The target is an antitoxin VbhA domain-containing protein from Hyphomicrobiales. Its site is a mostly helical surface with adjoining loops, mixing charged and hydrophobic side chains, and the binder is an antibody Fv. Every structure and outcome here is a computed prediction, untested by experiment.

Target sequence: MASTLEKARISDAEMKKRRRLVNSADHSNAMEGLKRDPATDHIFKAFIRGEIEATDIVPMLKEFRAANG

Starting antibody: VH: EVQLVESGGDLVKPGGSLKLSCAASGFTKNILMESWVRQTPDKRLEWVATISYGGRLIYYPDTVKGRFTISRDNAKNTLYLQMSSLKSEDTAMYYCTRSDYTREDTRYAMDYWGQGTSVTVSS VL: NIMMTQSPSSLAVSAGEKVTMNCKSSQSLFDDFHGKELLAWYQQKPGQSPKLLIYWASNRYSGVPDRFTGSGSGTDFTLTISSVQTEDLAVYYCHQSDGMPPNTFGGGTKLEIK

Numbering is sequential along each chain. At the start, the heavy-chain loops cover target H42, E51 and the helix from M60 to N68, while the light-chain loops meet a charged patch around target R19, D41, K45 and R49. Each design is built on and compared with the current lead, initially this antibody.

## Design 1

Heavy-chain N30->T + S52->N + Y101->S is predicted to be neutral. Serine 101 keeps the tyrosine's contact with target A39 but gives up F64 and N68, which threonine 30 now lies against, possibly compensating. Position 52 remains marginal, and the changes are not kept.

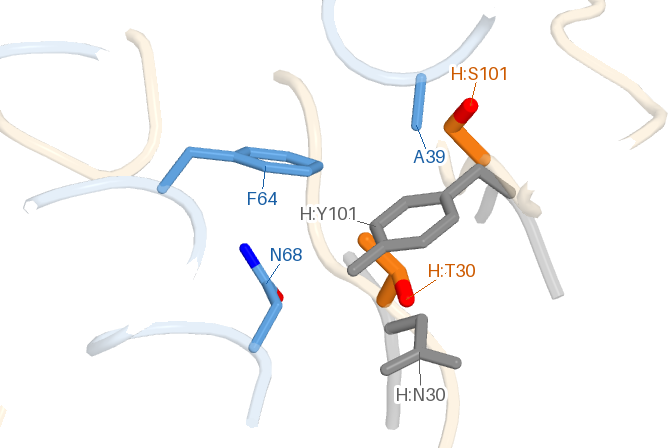
Heavy-chain Y101->S and N30->T near target A39, F64 and N68, with old side chains gray, new ones orange and target residues blue. These views use one predicted model apiece and draw its polar contacts as dashes; the text counts only contacts that most of the models share.

## Design 2

Heavy-chain R56->Y + light-chain D32->E + P101->W is expected to hurt. The original residues form, respectively, salt bridges with target E63 and R19 and a backbone hydrogen bond to R49. The variant cannot be placed reliably on the target, so the cause is unresolved.

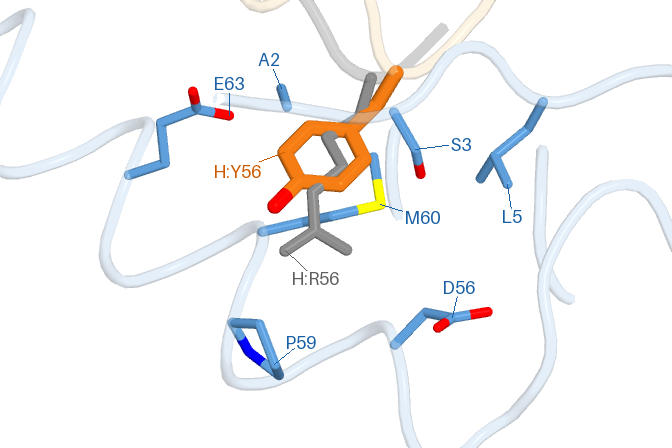
Heavy-chain R56->Y with target D56, P59, M60 and E63.

## Design 3

Heavy-chain T106->V is predicted to be beneficial and becomes the current lead. Threonine only grazes target P38 and A39, whereas valine rests against P38. Exchanging a hydroxyl for a methyl probably suits the nonpolar proline ring.

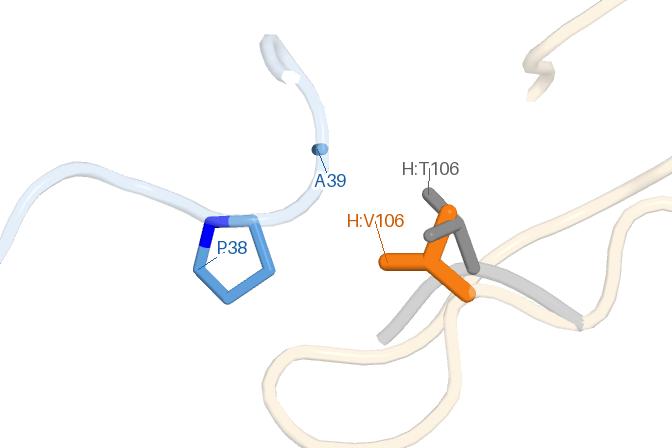
Heavy-chain T106->V beside target P38 and A39.

## Design 4

The prediction for heavy-chain Y101->V + light-chain D98->E + P101->L is deleterious. Valine still touches target A39 and F64, but the longer glutamate loses the salt bridge to target K45, and leucine loses the backbone hydrogen bond to R49. The antibody shifts and sheds other contacts, so no single change can be blamed.

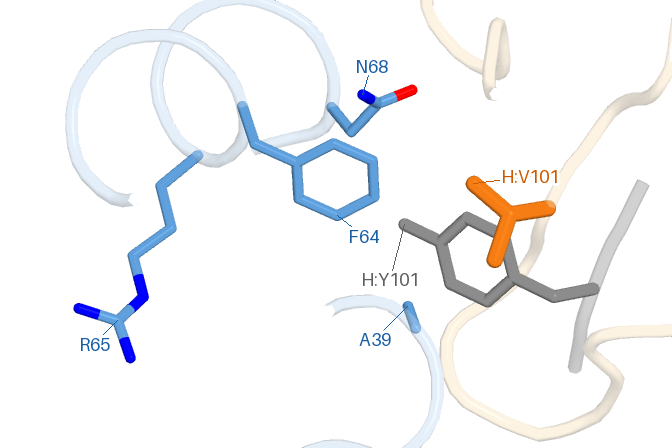
Heavy-chain Y101->V among target A39, F64, R65 and N68.

## Design 5

Heavy-chain L57->F + Y59->R is expected to hurt badly. Leucine sits against target H42, A46 and M60, and tyrosine hydrogen-bonds to target E51. Arginine could in principle pair with that glutamate, but no dependable arrangement of the complex emerges to show what either replacement does.

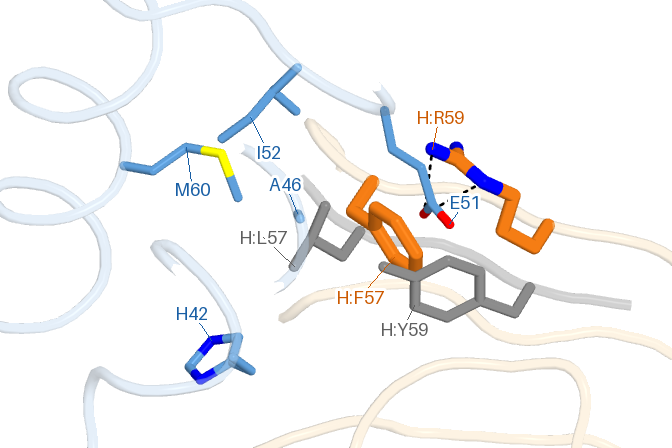
Heavy-chain L57->F and Y59->R near target H42, A46, E51 and M60.

## Design 6

Together, heavy-chain M33->F + S52->D are expected to help, and both carry forward. Phenylalanine retains methionine's contact with target H42, while aspartate presses against that histidine and hydrogen-bonds to it, where serine hardly reached. A carboxylate and an aromatic ring are both plausible partners for histidine, though their contributions are not separated.

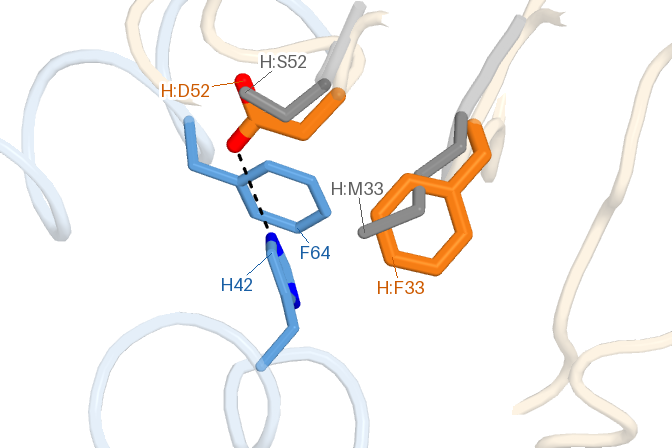
Heavy-chain S52->D and M33->F with target H42 and F64.

## Design 7

Light-chain D32->E + P101->A is predicted to be deleterious. The salt bridge to target R19 and the backbone hydrogen bond to R49 both disappear, as does the bond between heavy-chain D52 and target H42. Glutamate preserves the charge, so side-chain length may matter at 32, while proline may help shape its loop.

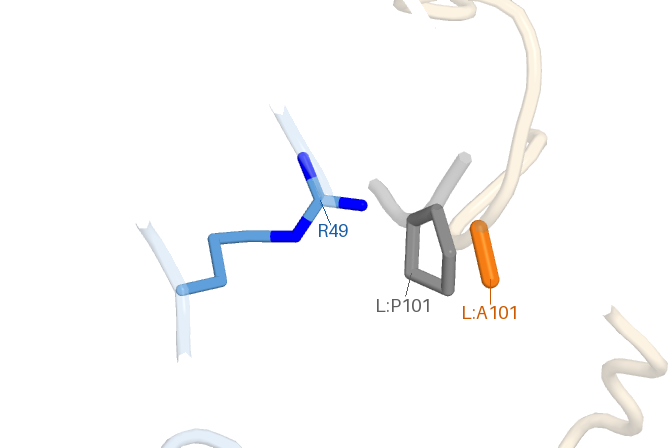
Light-chain P101->A beside target R49.

## Design 8

Heavy-chain F33->E + D52->L + light-chain F33->L is predicted to be strongly deleterious. Glutamate scarcely reaches target H42, and leucine 52 cannot supply the side-chain hydrogen bond to it. The light-chain phenylalanine spans target R19, R36, D41, K45 and I48, but its smaller replacement keeps only K45. With both patches disturbed, the antibody changes position.

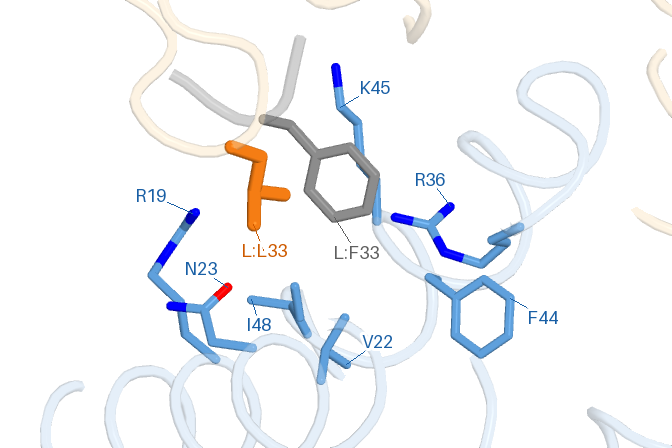
Light-chain F33->L among target R19, R36, K45 and I48.

## Design 9

Heavy-chain R56->Y + Y59->D is expected to hurt considerably. Tyrosine 56 still lies along target M60 and E63 but lacks the charge for a salt bridge. Aspartate 59 abandons target E51, perhaps through charge repulsion, and pairs with target K7. Light-chain M100 also loses contact with target K45 and R49.

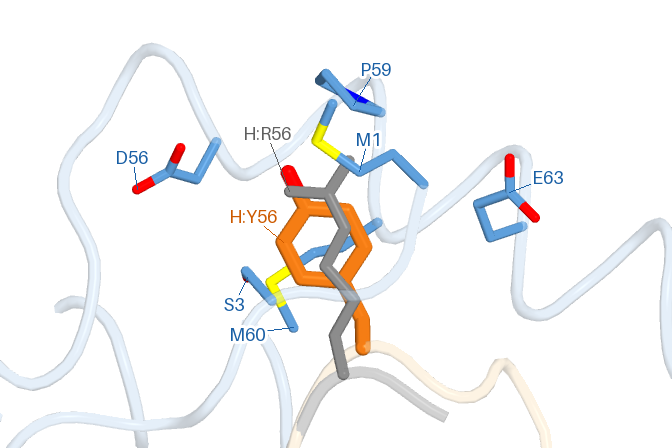
Heavy-chain R56->Y near target D56, M60 and E63.

## Design 10

A strongly deleterious effect is predicted for heavy-chain R103->L + light-chain D31->Y + P101->N. The arginine only brushes target P38 to begin with, and asparagine preserves the backbone bond to R49. Tyrosine forfeits the salt bridge to target K45, making it a plausible suspect, although heavy-chain D52 also loses its hold on target H42.

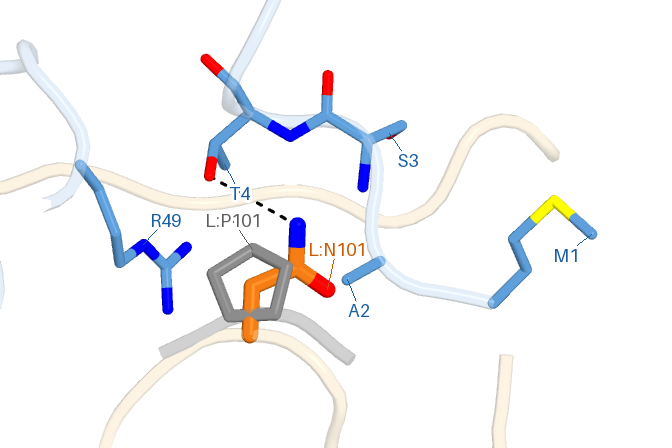
Light-chain P101->N with target R49 and M1 through T4.

## Design 11

Heavy-chain Y53->A + light-chain H34->K is expected to help and gives the next current lead. Alanine touches target F64 in place of tyrosine's A67 and N68. Lysine turns histidine's hydrogen bond with target D41 into a salt bridge and also bonds to the backbone of P38. Its reach and positive charge probably suit this spot, but either change could supply the gain.

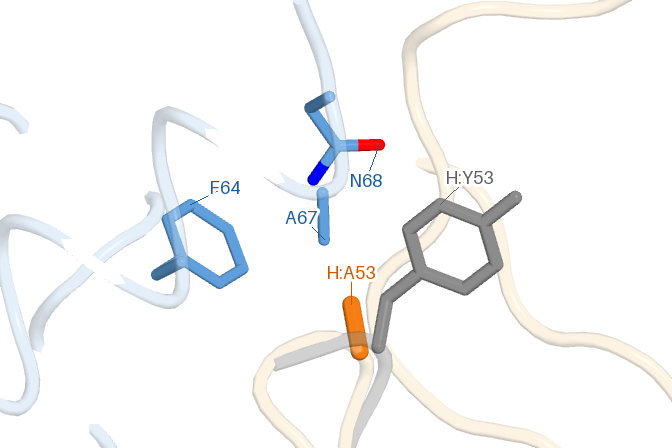
Heavy-chain Y53->A beside target F64, A67 and N68.

## Design 12

Heavy-chain D105->E + light-chain F33->I + K34->D is predicted to be deleterious. Neither residue at 105 makes lasting contact. Isoleucine keeps target D41 and K45 but loses R19, R36 and I48. Aspartate 34 gains a salt bridge to target K45, yet puts a negative charge beside D41, where repulsion likely replaces attraction.

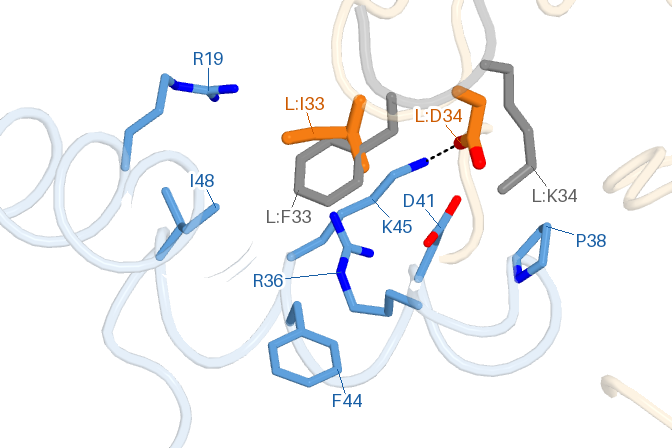
Light-chain F33->I and K34->D among target R19, R36, D41, K45 and I48.

## Design 13

With heavy-chain I31->V + Y101->F, the predicted effect is neutral. Valine maintains the backbone hydrogen bond to target N68, and phenylalanine covers A39 and F64 as tyrosine does, suggesting that the hydroxyl is dispensable. The current lead stands.

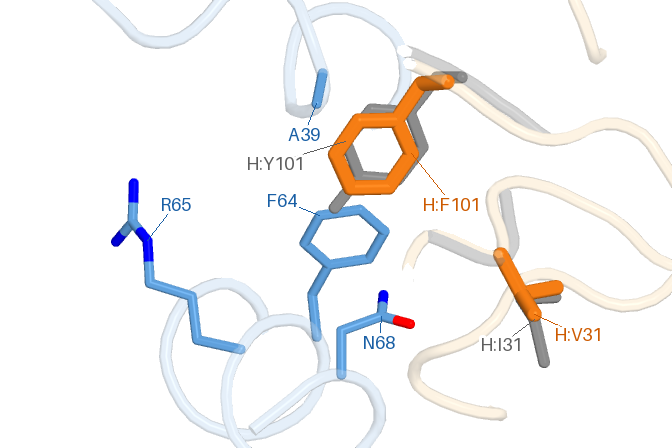
Heavy-chain Y101->F and I31->V near target A39, F64 and N68.

## Design 14

Alone, heavy-chain I31->V is predicted to be neutral and is not adopted. The hydrogen bond to target N68 persists, and because it involves backbone, a shorter side chain presumably matters little.

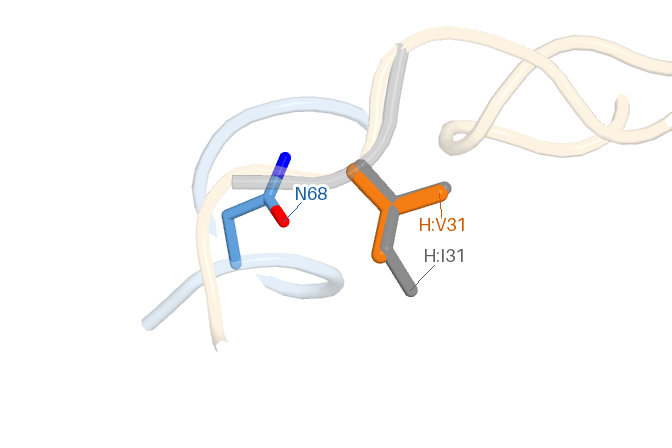
Heavy-chain I31->V beside target N68.

## Design 15

Heavy-chain L32->F + G54->S is expected to hurt severely. Position 32 moves from target F64 to A39 and H42, and serine meets target E63, which glycine only skims. Light-chain K34 loses its bonds to target P38 and D41, suggesting that the added bulk unsettles the wider interface.

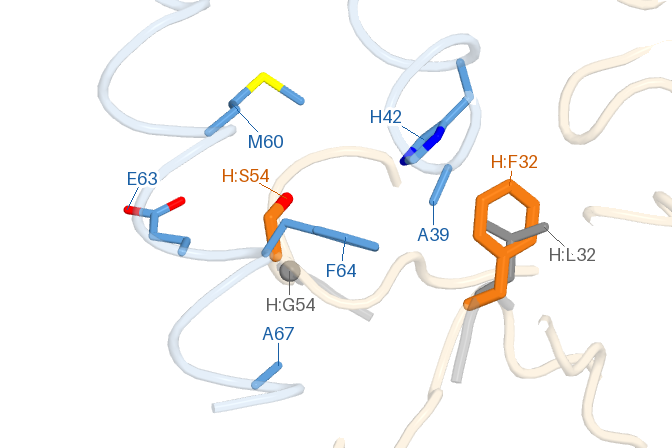
Heavy-chain L32->F and G54->S with target A39, H42, E63 and F64.

## Design 16

Heavy-chain I31->V + light-chain L38->A + S97->D is predicted to be beneficial, and all three enter the current lead. Valine keeps the backbone bond to target N68 and is neutral alone, which points to the light-chain pair. Yet alanine loses leucine's faint touch on target K45, and neither residue at 97 steadily engages the target. The contacts do not explain this gain.

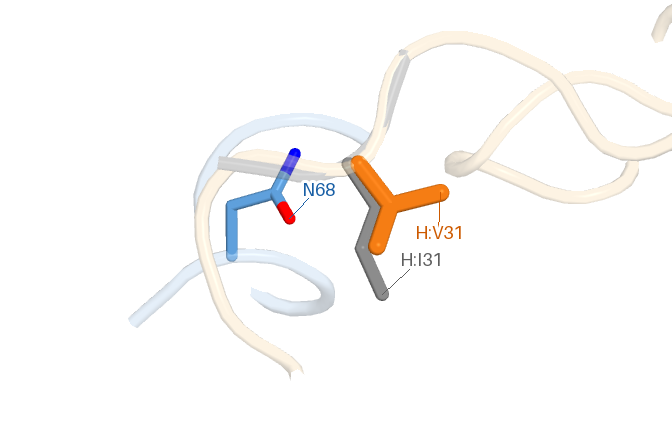
Heavy-chain I31->V with target N68.

## Design 17

Heavy-chain Y101->P is expected to hurt. Tyrosine lies against target A39 and F64, whereas proline only grazes A39 and N68. Since serine also loses F64 in the neutral Design 1, the cost may reflect proline's backbone constraint or the absence of a compensating contact.

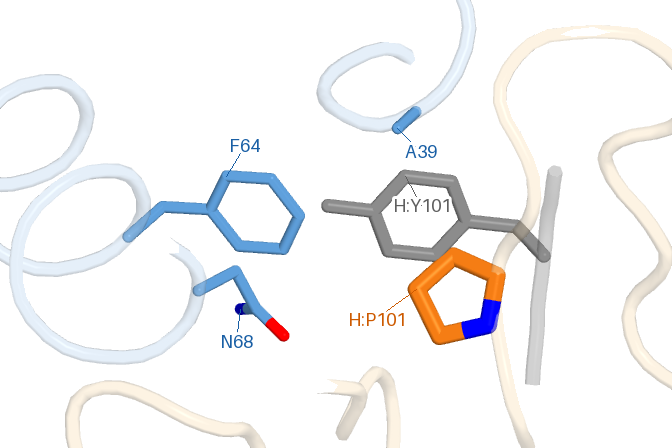
Heavy-chain Y101->P near target A39, F64 and N68.

## The resulting antibody

Design 16 is the best overall and is predicted to be far better than the start, with a confidently modelled interface. It carries heavy-chain I31->V + M33->F + S52->D + Y53->A + T106->V and light-chain H34->K + L38->A + S97->D.

Final antibody: VH: EVQLVESGGDLVKPGGSLKLSCAASGFTKNVLFESWVRQTPDKRLEWVATIDAGGRLIYYPDTVKGRFTISRDNAKNTLYLQMSSLKSEDTAMYYCTRSDYTREDVRYAMDYWGQGTSVTVSS VL: NIMMTQSPSSLAVSAGEKVTMNCKSSQSLFDDFKGKEALAWYQQKPGQSPKLLIYWASNRYSGVPDRFTGSGSGTDFTLTISSVQTEDLAVYYCHQDDGMPPNTFGGGTKLEIK

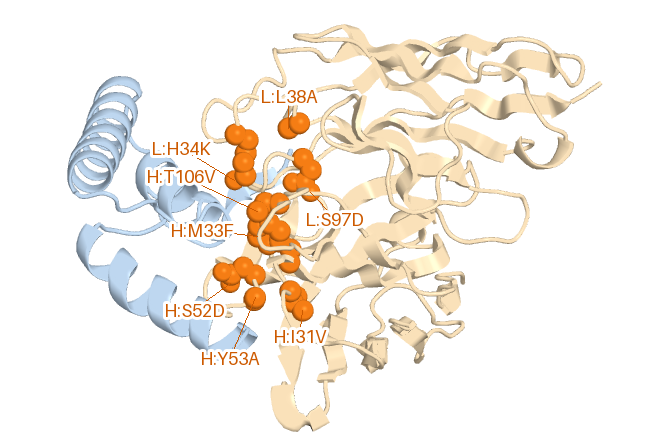
The whole final complex, with the target pale blue, the antibody pale orange and side chains that differ from the start as orange spheres.

## What the target wants

On the heavy-chain side, the predictions favor an aromatic residue at 33 together with aspartate at 52 around target H42, and a small hydrophobic residue at 106 against P38. Heavy-chain L32, A53 and tyrosine or phenylalanine at 101 cover target F64. Heavy-chain R56 supplies a positive charge for target D56 and E63, heavy-chain L57 a nonpolar contact for A46 and M60, and heavy-chain Y59 a hydrogen bond for E51.

On the light-chain side, they favor matched charges around a broad aromatic contact at 33: aspartates at 31 and 32 for target K45 and R19, and lysine at 34 for D41. Light-chain D98, M100 and P101 hold the stretch around target K45 and R49. Light-chain A38 and D97 are favored together, for reasons that remain unclear.

The clearest thing to avoid is proline at heavy-chain 101. From combined changes only, the predictions also disfavor extra bulk at heavy-chain 32 and 54, replacing heavy-chain R56 or Y59, aliphatic residues at light-chain 33, an acid at light-chain 34, lengthening the light-chain contact aspartates to glutamate, and replacing light-chain P101.